# Mutating a nanobody against a bacilliredoxin

The target was a bacterial bacilliredoxin of the BrxA/BrxB family.

Target sequence: MSMSFNQYMRDSIQPMRDDLTSIGFQELMTPEEVEATLPTAKGTALVVVNSVCGCAAGQCRPGVAQALQNEIAPDHLFTVFAGQEKEATAKAREYFAPYPPSSPSIALMKDGELVHFIERHSVENRSAAEIAAELKEVFDRFCK

Starting nanobody: EVQLVESGGGLVQAGGSLRLSCVASGINVALYLFAWYRQPPGNERDWVATIDYRGTLYADSVKGRFTVSRDNAKNTLYLQMNSLEPEDTATYYCWDYDGDIWGQGTLVTVSS

Predicted structure:
Amino acid sequence: MSMSFNQYMRDSIQPMRDDLTSIGFQELMTPEEVEATLPTAKGTALVVVNSVCGCAAGQCRPGVAQALQNEIAPDHLFTVFAGQEKEATAKAREYFAPYPPSSPSIALMKDGELVHFIERHSVENRSAAEIAAELKEVFDRFCK
Amino acid sequence: EVQLVESGGGLVQAGGSLRLSCVASGINVALYLFAWYRQPPGNERDWVATIDYRGTLYADSVKGRFTVSRDNAKNTLYLQMNSLEPEDTATYYCWDYDGDIWGQGTLVTVSS
């Protein structure tokens, strides 16, 4: 009963995608989708760089879910998946200057410009609740 | 910046054992997904094994003979290769899934 690497990755990744899509995130699967979406989205957009790592599972995705319970929230929710959609992820990261590549990570954009960024090391070192608290404060500040 | 450096390759007789190392920097081996691949002479890279926080997975051709492990204090991944066969001759690479970063590789030659 062996499982191919591709099947293993597909099976283990799908729940990680579902964690975000079930709460309203739109997956950006190609660099063309990213380019058509991130610079042109009006208002505020939360962009999650999703990851297979344990800190994404235990901290990033739960923290984002908790933060979206806030009264004030971003207008748009987007995600790219590091390691899976490599080209889409690389394209999205062009909008996160001056931050280097980081996964998992969380960006807030306003009218196509980055206004807040949470790097992977900050995710790794905090609880989901601490990440959520930071995001709620950022939503209150930038999302109306 | 992520860097991966493999070592431990060499010449070994069929039936023998060898342990490869992959020293990582810029990434925590305990939290992220890594894989071992190998490239036989004149062929494409083939998946060998994967390790992350959930466990390990192996290609059918190496199950029962190869074991992936890690030493978090040294931030190092290992591939223990037992019962080596001439078909295991290849350059072995470690790979960071999220970052798509490869090491430079280490050559393993299994003689009959």
């Amino acid at each position: 009963m062996s499982m191919s690497f591709n099947q293993y990755m597909r099976d283990s990744i799908q729940p990680m995608r579902d964690d975000l899509t079930s709460i309203g995130f739109q997956e950006l699967m190609t660099p063309e989708e990213v380019e058509a979406t991130l610079p042109t989205a009006k208002g505020t957009a939360l962009v999650v760089v999703n990851s297979v790592c344990g800190c994404a599972a235990g901290q990033c995705r739960p923290g984002v879910a908790q933060a979206l319970q806030n009264e004030i929230a971003p207008d748009h929710l987007f995600t790219v998946f590091a390691g899976q959609e490599k080209e889409a992820t690389a394209k999205a990261r062009e909008y996160f200057a001056p931050y280097p590549p980081s996964s998992p990570s969380i960006a807030l954009m306003k009218d196509g410009e980055l206004v807040h960024f949470i790097e992977r090391h900050s995710v790794e070192n905090r609880s989901a609740a601490e990440i959520a608290a930071e995001l709620k404060e950022v939503f209150d500040r930038f999302c109306k | 910046e992520v860097q991966l450096v493999e070592s431990g390759g060499g010449l070994v007789q069929a039936g023998g054992s060898l342990r490869l190392s992959c020293v990582a920097s810029g990434i925590n081996v305990a939290l992220y997904l890594f894989a071992w691949y190998r490239q036989p002479p004149g062929n494409e890279r083939d998946w060998v094994a994967t390790i992350d926080y959930r466990g390990t997975l192996y290609a059918d051709s190496v199950k029962g003979r190869f074991t992936v492990s890690r030493d978090n204090a040294k931030n190092t991944l290992y591939l223990q290769m037992n019962s080596l066969e001439p078909e295991d001759t290849a350059t072995y690479y470690c790979w960071d899934y999220d970052g798509d970063i490869w090491g430079q590789g280490t050559l393993v030659t299994v003689s009959s």

The site combined a helix bearing Phe5, Tyr8 and Met9, the stretch from Ser51 to Ala57, and nearby residues including Gln84, Lys86, Ser103, Arg120 and Glu124. Numbering is sequential along each chain and follows no antibody scheme.

All structures and binding effects described here were computed, not measured. Each variant introduced mutations into the parent sequence, meaning the best nanobody so far, and was compared with it.

1. Y97L changed CDR3, where Tyr97 packed against the target's Met9, Val52 and Gly83 and hydrogen-bonded to Gln84. The predicted verdict was a loss. Leucine kept Met9 and Val52 but lost the other contacts, suggesting that tyrosine's reach and hydroxyl group mattered.

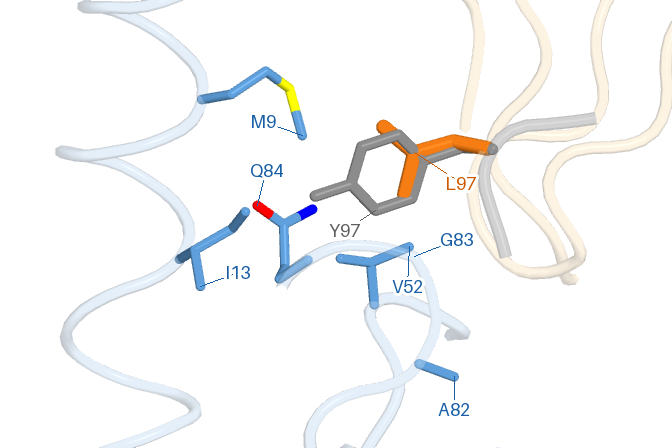
Y97L is shown near target Met9, Val52, Gly83 and Gln84, with the old side chain gray, the new one orange and target residues blue. The close-ups each come from a single predicted structure, whose polar contacts are dashed; a bond that most other predictions lack is treated as absent in the text.

2. L57D and D98E were combined. Leu57 in CDR2 lay against the target's Tyr8, and Asp98 in CDR3 hydrogen-bonded to its Ser51 and Ser103. Under this variant, predicted binding was essentially unaffected, and the parent was retained. Glu98 kept the serine bonds and added packing on Ser51, Val52 and Ala82, while Asp57 only grazed Tyr8. A gain and a loss may have cancelled.

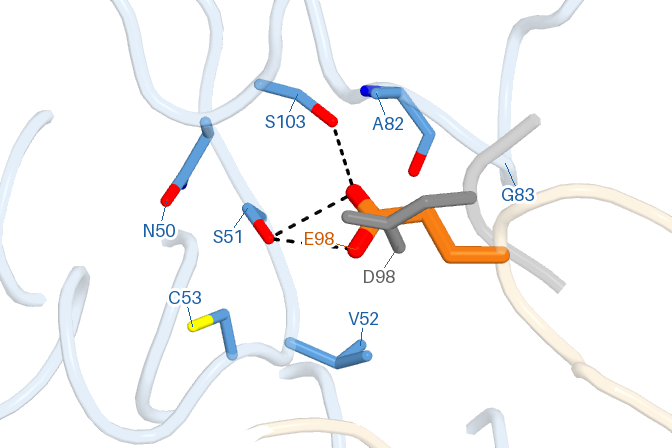
D98E is shown with target Ser51, Val52, Ala82 and Ser103.

3. D98L replaced the aspartate bonded to the target's Ser51 and Ser103. The mutation greatly weakened predicted binding. Leucine packed on Val52 and Ala82 but could not accept hydrogen bonds from the serines. Nonpolar contact was apparently a poor substitute.

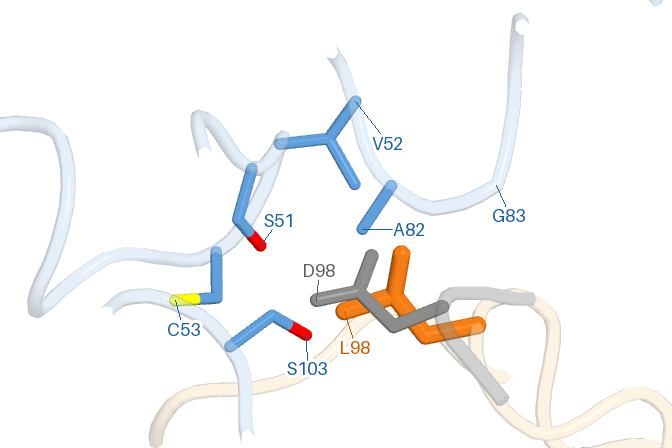
D98L is shown with target Ser51, Val52, Ala82 and Ser103.

4. Y97I and D98N altered both the tyrosine reaching the target's Gln84 and the aspartate bonded to its serines. Relative to the parent, the pair was predicted to be highly detrimental. No reliable bound structure emerged. Isoleucine lacks the ring and hydroxyl, and asparagine lacks the charge, but their effects could not be separated.

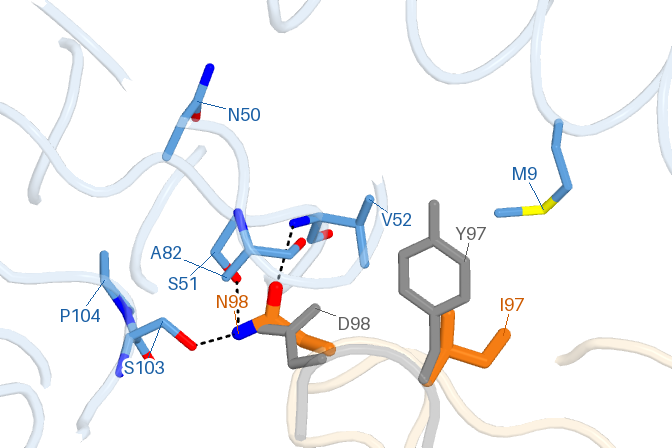
Y97I and D98N are shown with target Met9, Ser51, Val52 and Ser103.

5. R54Y accompanied D98S. Arg54 in CDR2 only brushed the target's Tyr8, Ser12 and Met16, whereas Asp98 bonded to Ser51 and Ser103. The nanobody bearing both was predicted to underperform the parent badly. Its placement was uncertain. Serine may have been too short to replace aspartate, although the new tyrosine could also have contributed.

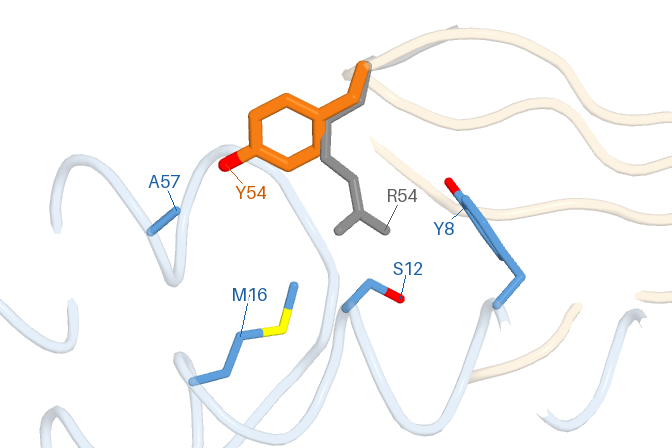
R54Y, laid onto the parent's pose, is shown with target Tyr8, Ser12 and Met16.

6. Y32W was paired with D100P. Tyr32 in CDR1 packed on the target's Cys53, Cys55, Arg120 and Glu124, and hydrogen-bonded to Glu124 and the Ser103 backbone. Asp100 in CDR3 formed a salt bridge with target Lys86. The result was predicted to be a far poorer binder, with no dependable pose. Tryptophan's bulk, proline's rigidity or the missing charge could each have been responsible.

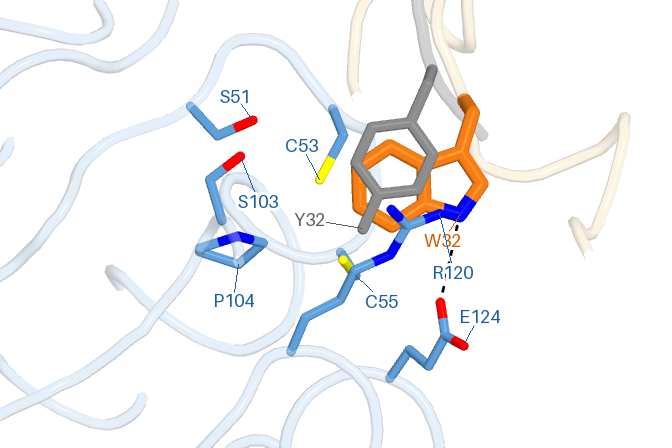
Y32W is shown with target Cys53, Cys55, Ser103, Arg120 and Glu124.

7. D100I alone replaced the aspartate paired with the target's Lys86. The computed verdict was a large loss. The complex could not be modelled with confidence. Since isoleucine cannot form a salt bridge, the charge pair was probably important, and its removal may also have harmed the preceding variant.

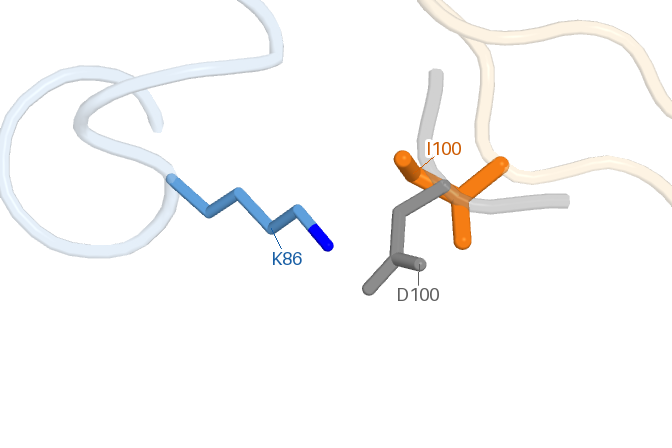
D100I is shown with target Lys86.

8. D52N and Y97W were introduced together. Asp52 in CDR2 scarcely met the target's Tyr8, while Tyr97 contacted Met9, Val52, Gly83 and Gln84. Under this variant, the interaction was predicted to be strongly disfavoured. No convincing arrangement was found. Tryptophan may have fitted poorly in tyrosine's place, but an effect of D52N could not be excluded.

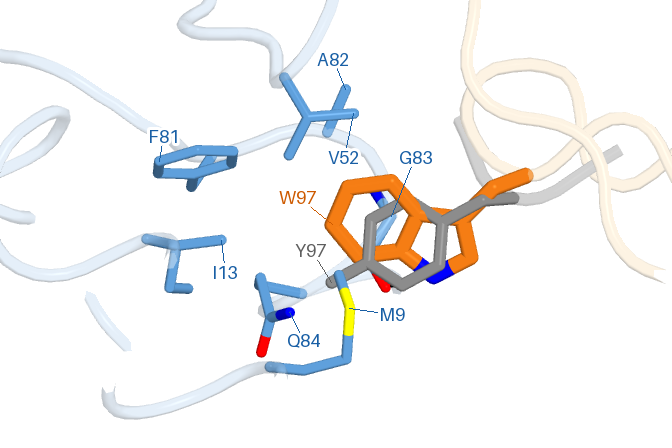
Y97W is shown with target Met9, Val52, Gly83 and Gln84.

9. L31D was combined with L57A. Leu31 in CDR1 touched the target's Glu124 and made a backbone-to-backbone hydrogen bond with Gly54, while Leu57 rested on Tyr8. The mutations left predicted binding about as it was, and neither was kept. Asp31 preserved the backbone bond, packed on Gly54 and bonded to the Cys55 backbone, and Ala57 still touched Tyr8. Neither leucine appeared essential.

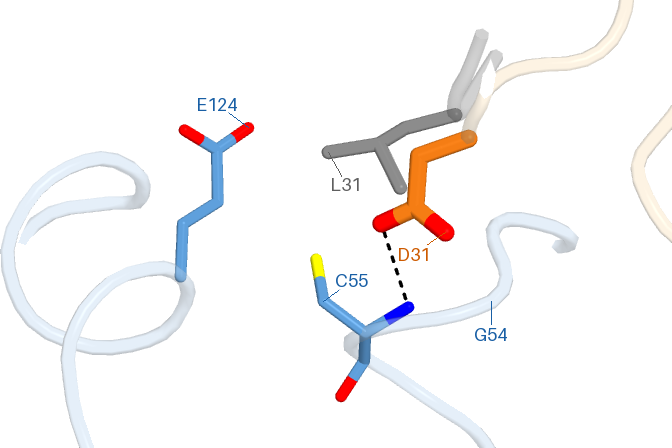
L31D is shown with target Gly54, Cys55 and Glu124.

10. L31W and Y97T replaced the leucine beside the target's Gly54 and Glu124 and the tyrosine spanning Met9 to Gln84. Together they were predicted to be very detrimental. Trp31 kept the backbone bond and packed on Gly54 and Cys55, but Thr97 only skimmed Val52 and Gly83. The shortened side chain at 97 was the likelier cause, given the result with Y97L.

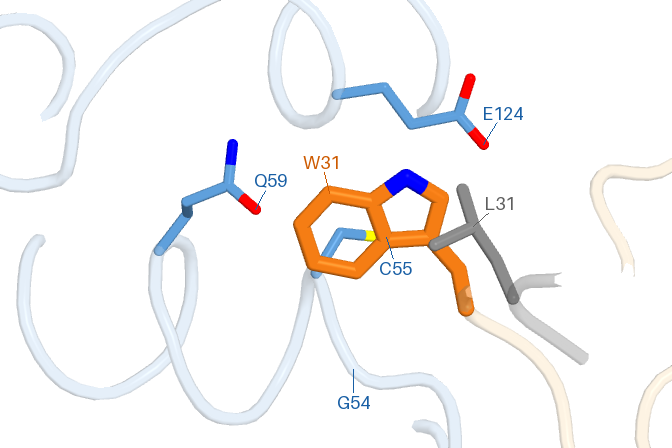
L31W is shown with target Gly54, Cys55 and Glu124.

11. D98E by itself lengthened the acidic side chain bonded to the target's Ser51 and Ser103. The nanobody bearing it was predicted to outperform the parent, and became the new parent sequence. Glu98 retained the serine bonds, packed on Ser51, Val52 and Ala82, and bonded to the Val52 backbone. The extra methylene apparently improved the fit without sacrificing the carboxylate. Nearby, binder Tyr97 exchanged target Gly83 for Phe5. In hindsight, L57D had probably masked the benefit in variant 2.

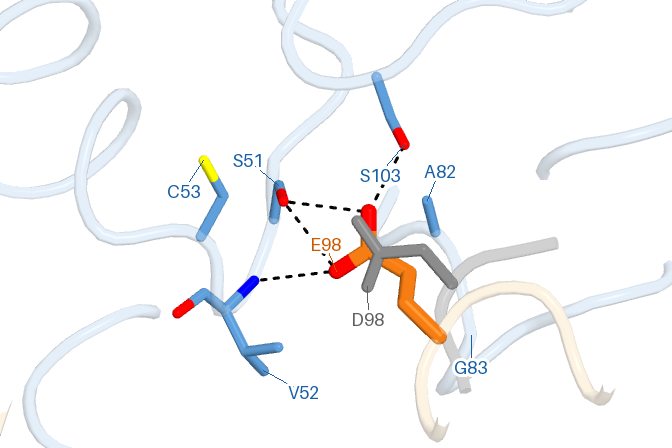
D98E is shown with target Ser51, Val52, Ala82 and Ser103.

12. E98I replaced the glutamate that bonded to the target's Ser51, Ser103 and Val52 backbone. This made a much poorer predicted binder. No trustworthy pose was obtained. As with leucine earlier, a hydrocarbon side chain seemed unable to satisfy this polar pocket.

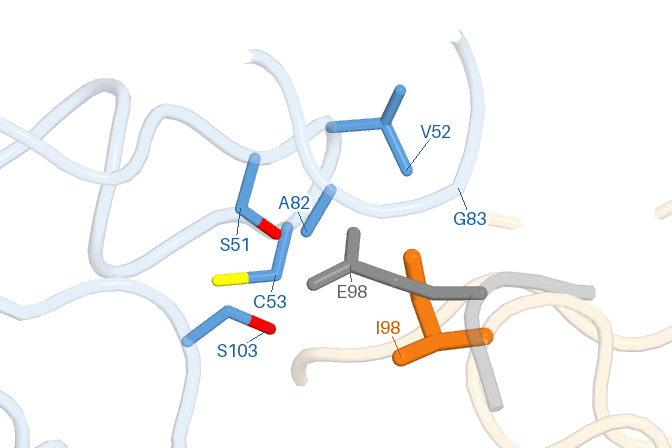
E98I is shown with target Ser51, Val52, Ala82 and Ser103.

13. Y53K changed a CDR2 tyrosine lying on the target's Cys53, Gly54 and Ala57. The predicted verdict was a heavy loss. The binding geometry was left unresolved. A flat ring plausibly covered these small, uncharged residues better than a flexible, charged lysine could.

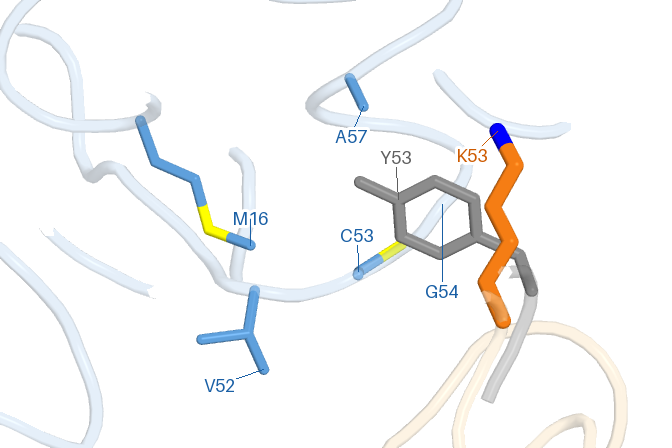
Y53K is shown with target Cys53, Gly54 and Ala57.

14. R54K was paired with Y97M. Arg54 lightly touched the target's Ser12 and Met16, while Tyr97 packed on Phe5, Met9 and Val52 and bonded to Gln84. Under this variant, modelled binding was strongly disfavoured. Lys54 made no lasting contact, and Met97 packed on Met9, Ile13 and Val52 but lost Phe5 and Gln84. Binder Tyr32 also lost its bond to target Glu124. The outcome again pointed to Tyr97, though R54K may have contributed.

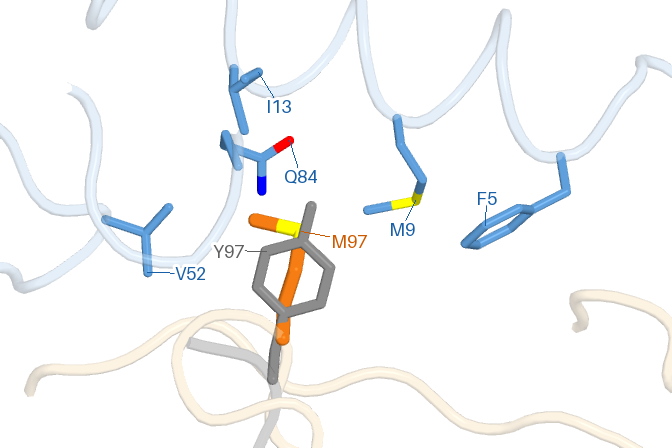
Y97M is shown with target Phe5, Met9, Ile13, Val52 and Gln84.

15. L31D and Y32I changed adjacent CDR1 residues. Leu31 bonded through its backbone to the target's Gly54 and touched Cys55 and Glu124. Tyr32 packed on Cys53 and Arg120 and bonded to Glu124 and the Ser103 backbone. The pair strengthened predicted binding and was carried forward. Asp31 kept the Gly54 bond and packed there, while Ile32 touched only Arg120. Binder Gly26 lost its bond to Arg120, but binder Asp52 and Arg54 gained hydrogen bonds to target Tyr8. A smaller CDR1 side chain may have let CDR2 settle closer, although the local contacts did not explain the gain and neither mutation was tested alone.

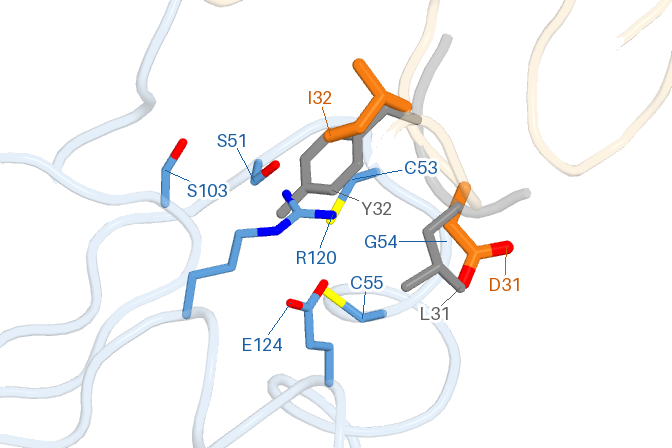
L31D and Y32I are shown with target Cys53, Gly54, Cys55, Arg120 and Glu124.

16. I32D and L33S replaced the CDR1 residues packing on the target's Arg120 and on its Phe5 and Met9, respectively. Relative to the parent, they were predicted to be severely detrimental. Asp32 formed a salt bridge with Arg120, but Ser33 lost Phe5 and Met9 and only brushed Tyr8 and Val52. Binder Thr50 also lost Phe5, and CDR2 loosened around Tyr8. Lost hydrophobic packing may have outweighed the new charge pair.

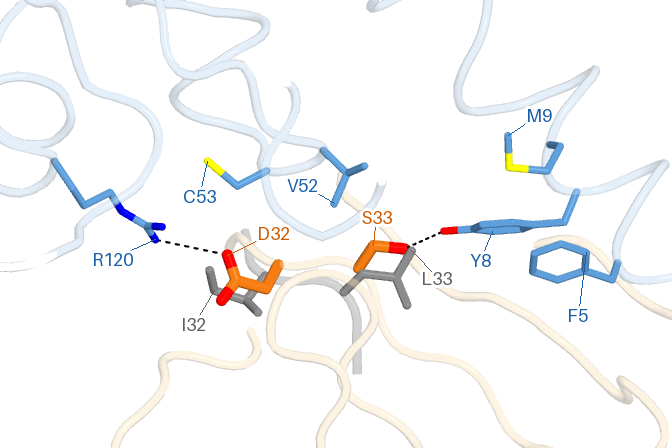
I32D and L33S are shown with target Phe5, Tyr8, Met9 and Arg120.

The best design was variant 15, carrying L31D, Y32I and D98E. It was predicted to bind far better than the starting nanobody, with a confidently modelled interface.

Final sequence: EVQLVESGGGLVQAGGSLRLSCVASGINVADILFAWYRQPPGNERDWVATIDYRGTLYADSVKGRFTVSRDNAKNTLYLQMNSLEPEDTATYYCWDYEGDIWGQGTLVTVSS

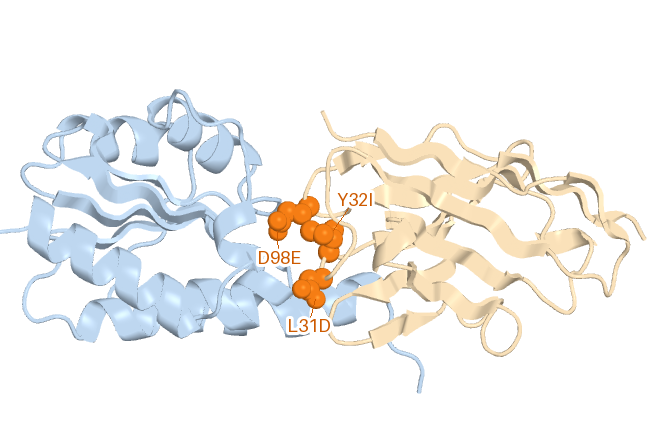
The final complex is shown with the target pale blue, the binder pale orange and the side chains that differ from the start as orange spheres.

For this target, the predictions favoured hydrophobic cover over Phe5, Met9 and Val52, supplied by the binder's Leu33 and Tyr97, with Trp47, Thr50 and Trp95 also meeting Phe5. Tyrosine suited position 97, probably because it combined packing with a hydrogen bond to target Gln84. Binder Tyr53 provided a ring over the target's Cys53, Gly54 and Ala57. Acidic side chains were preferred at binder position 98, ideally glutamate facing target Ser51 and Ser103, and at position 100, facing target Lys86.

Binder positions 31 and 32 allowed more change, with aspartate and isoleucine favoured as a pair and the backbone bond to target Gly54 preserved. The predictions argued against nonpolar residues at 98 or 100, lysine at 53 and replacing Tyr97. More tentatively, they disfavoured giving up the packing at 33, even alongside a new salt bridge.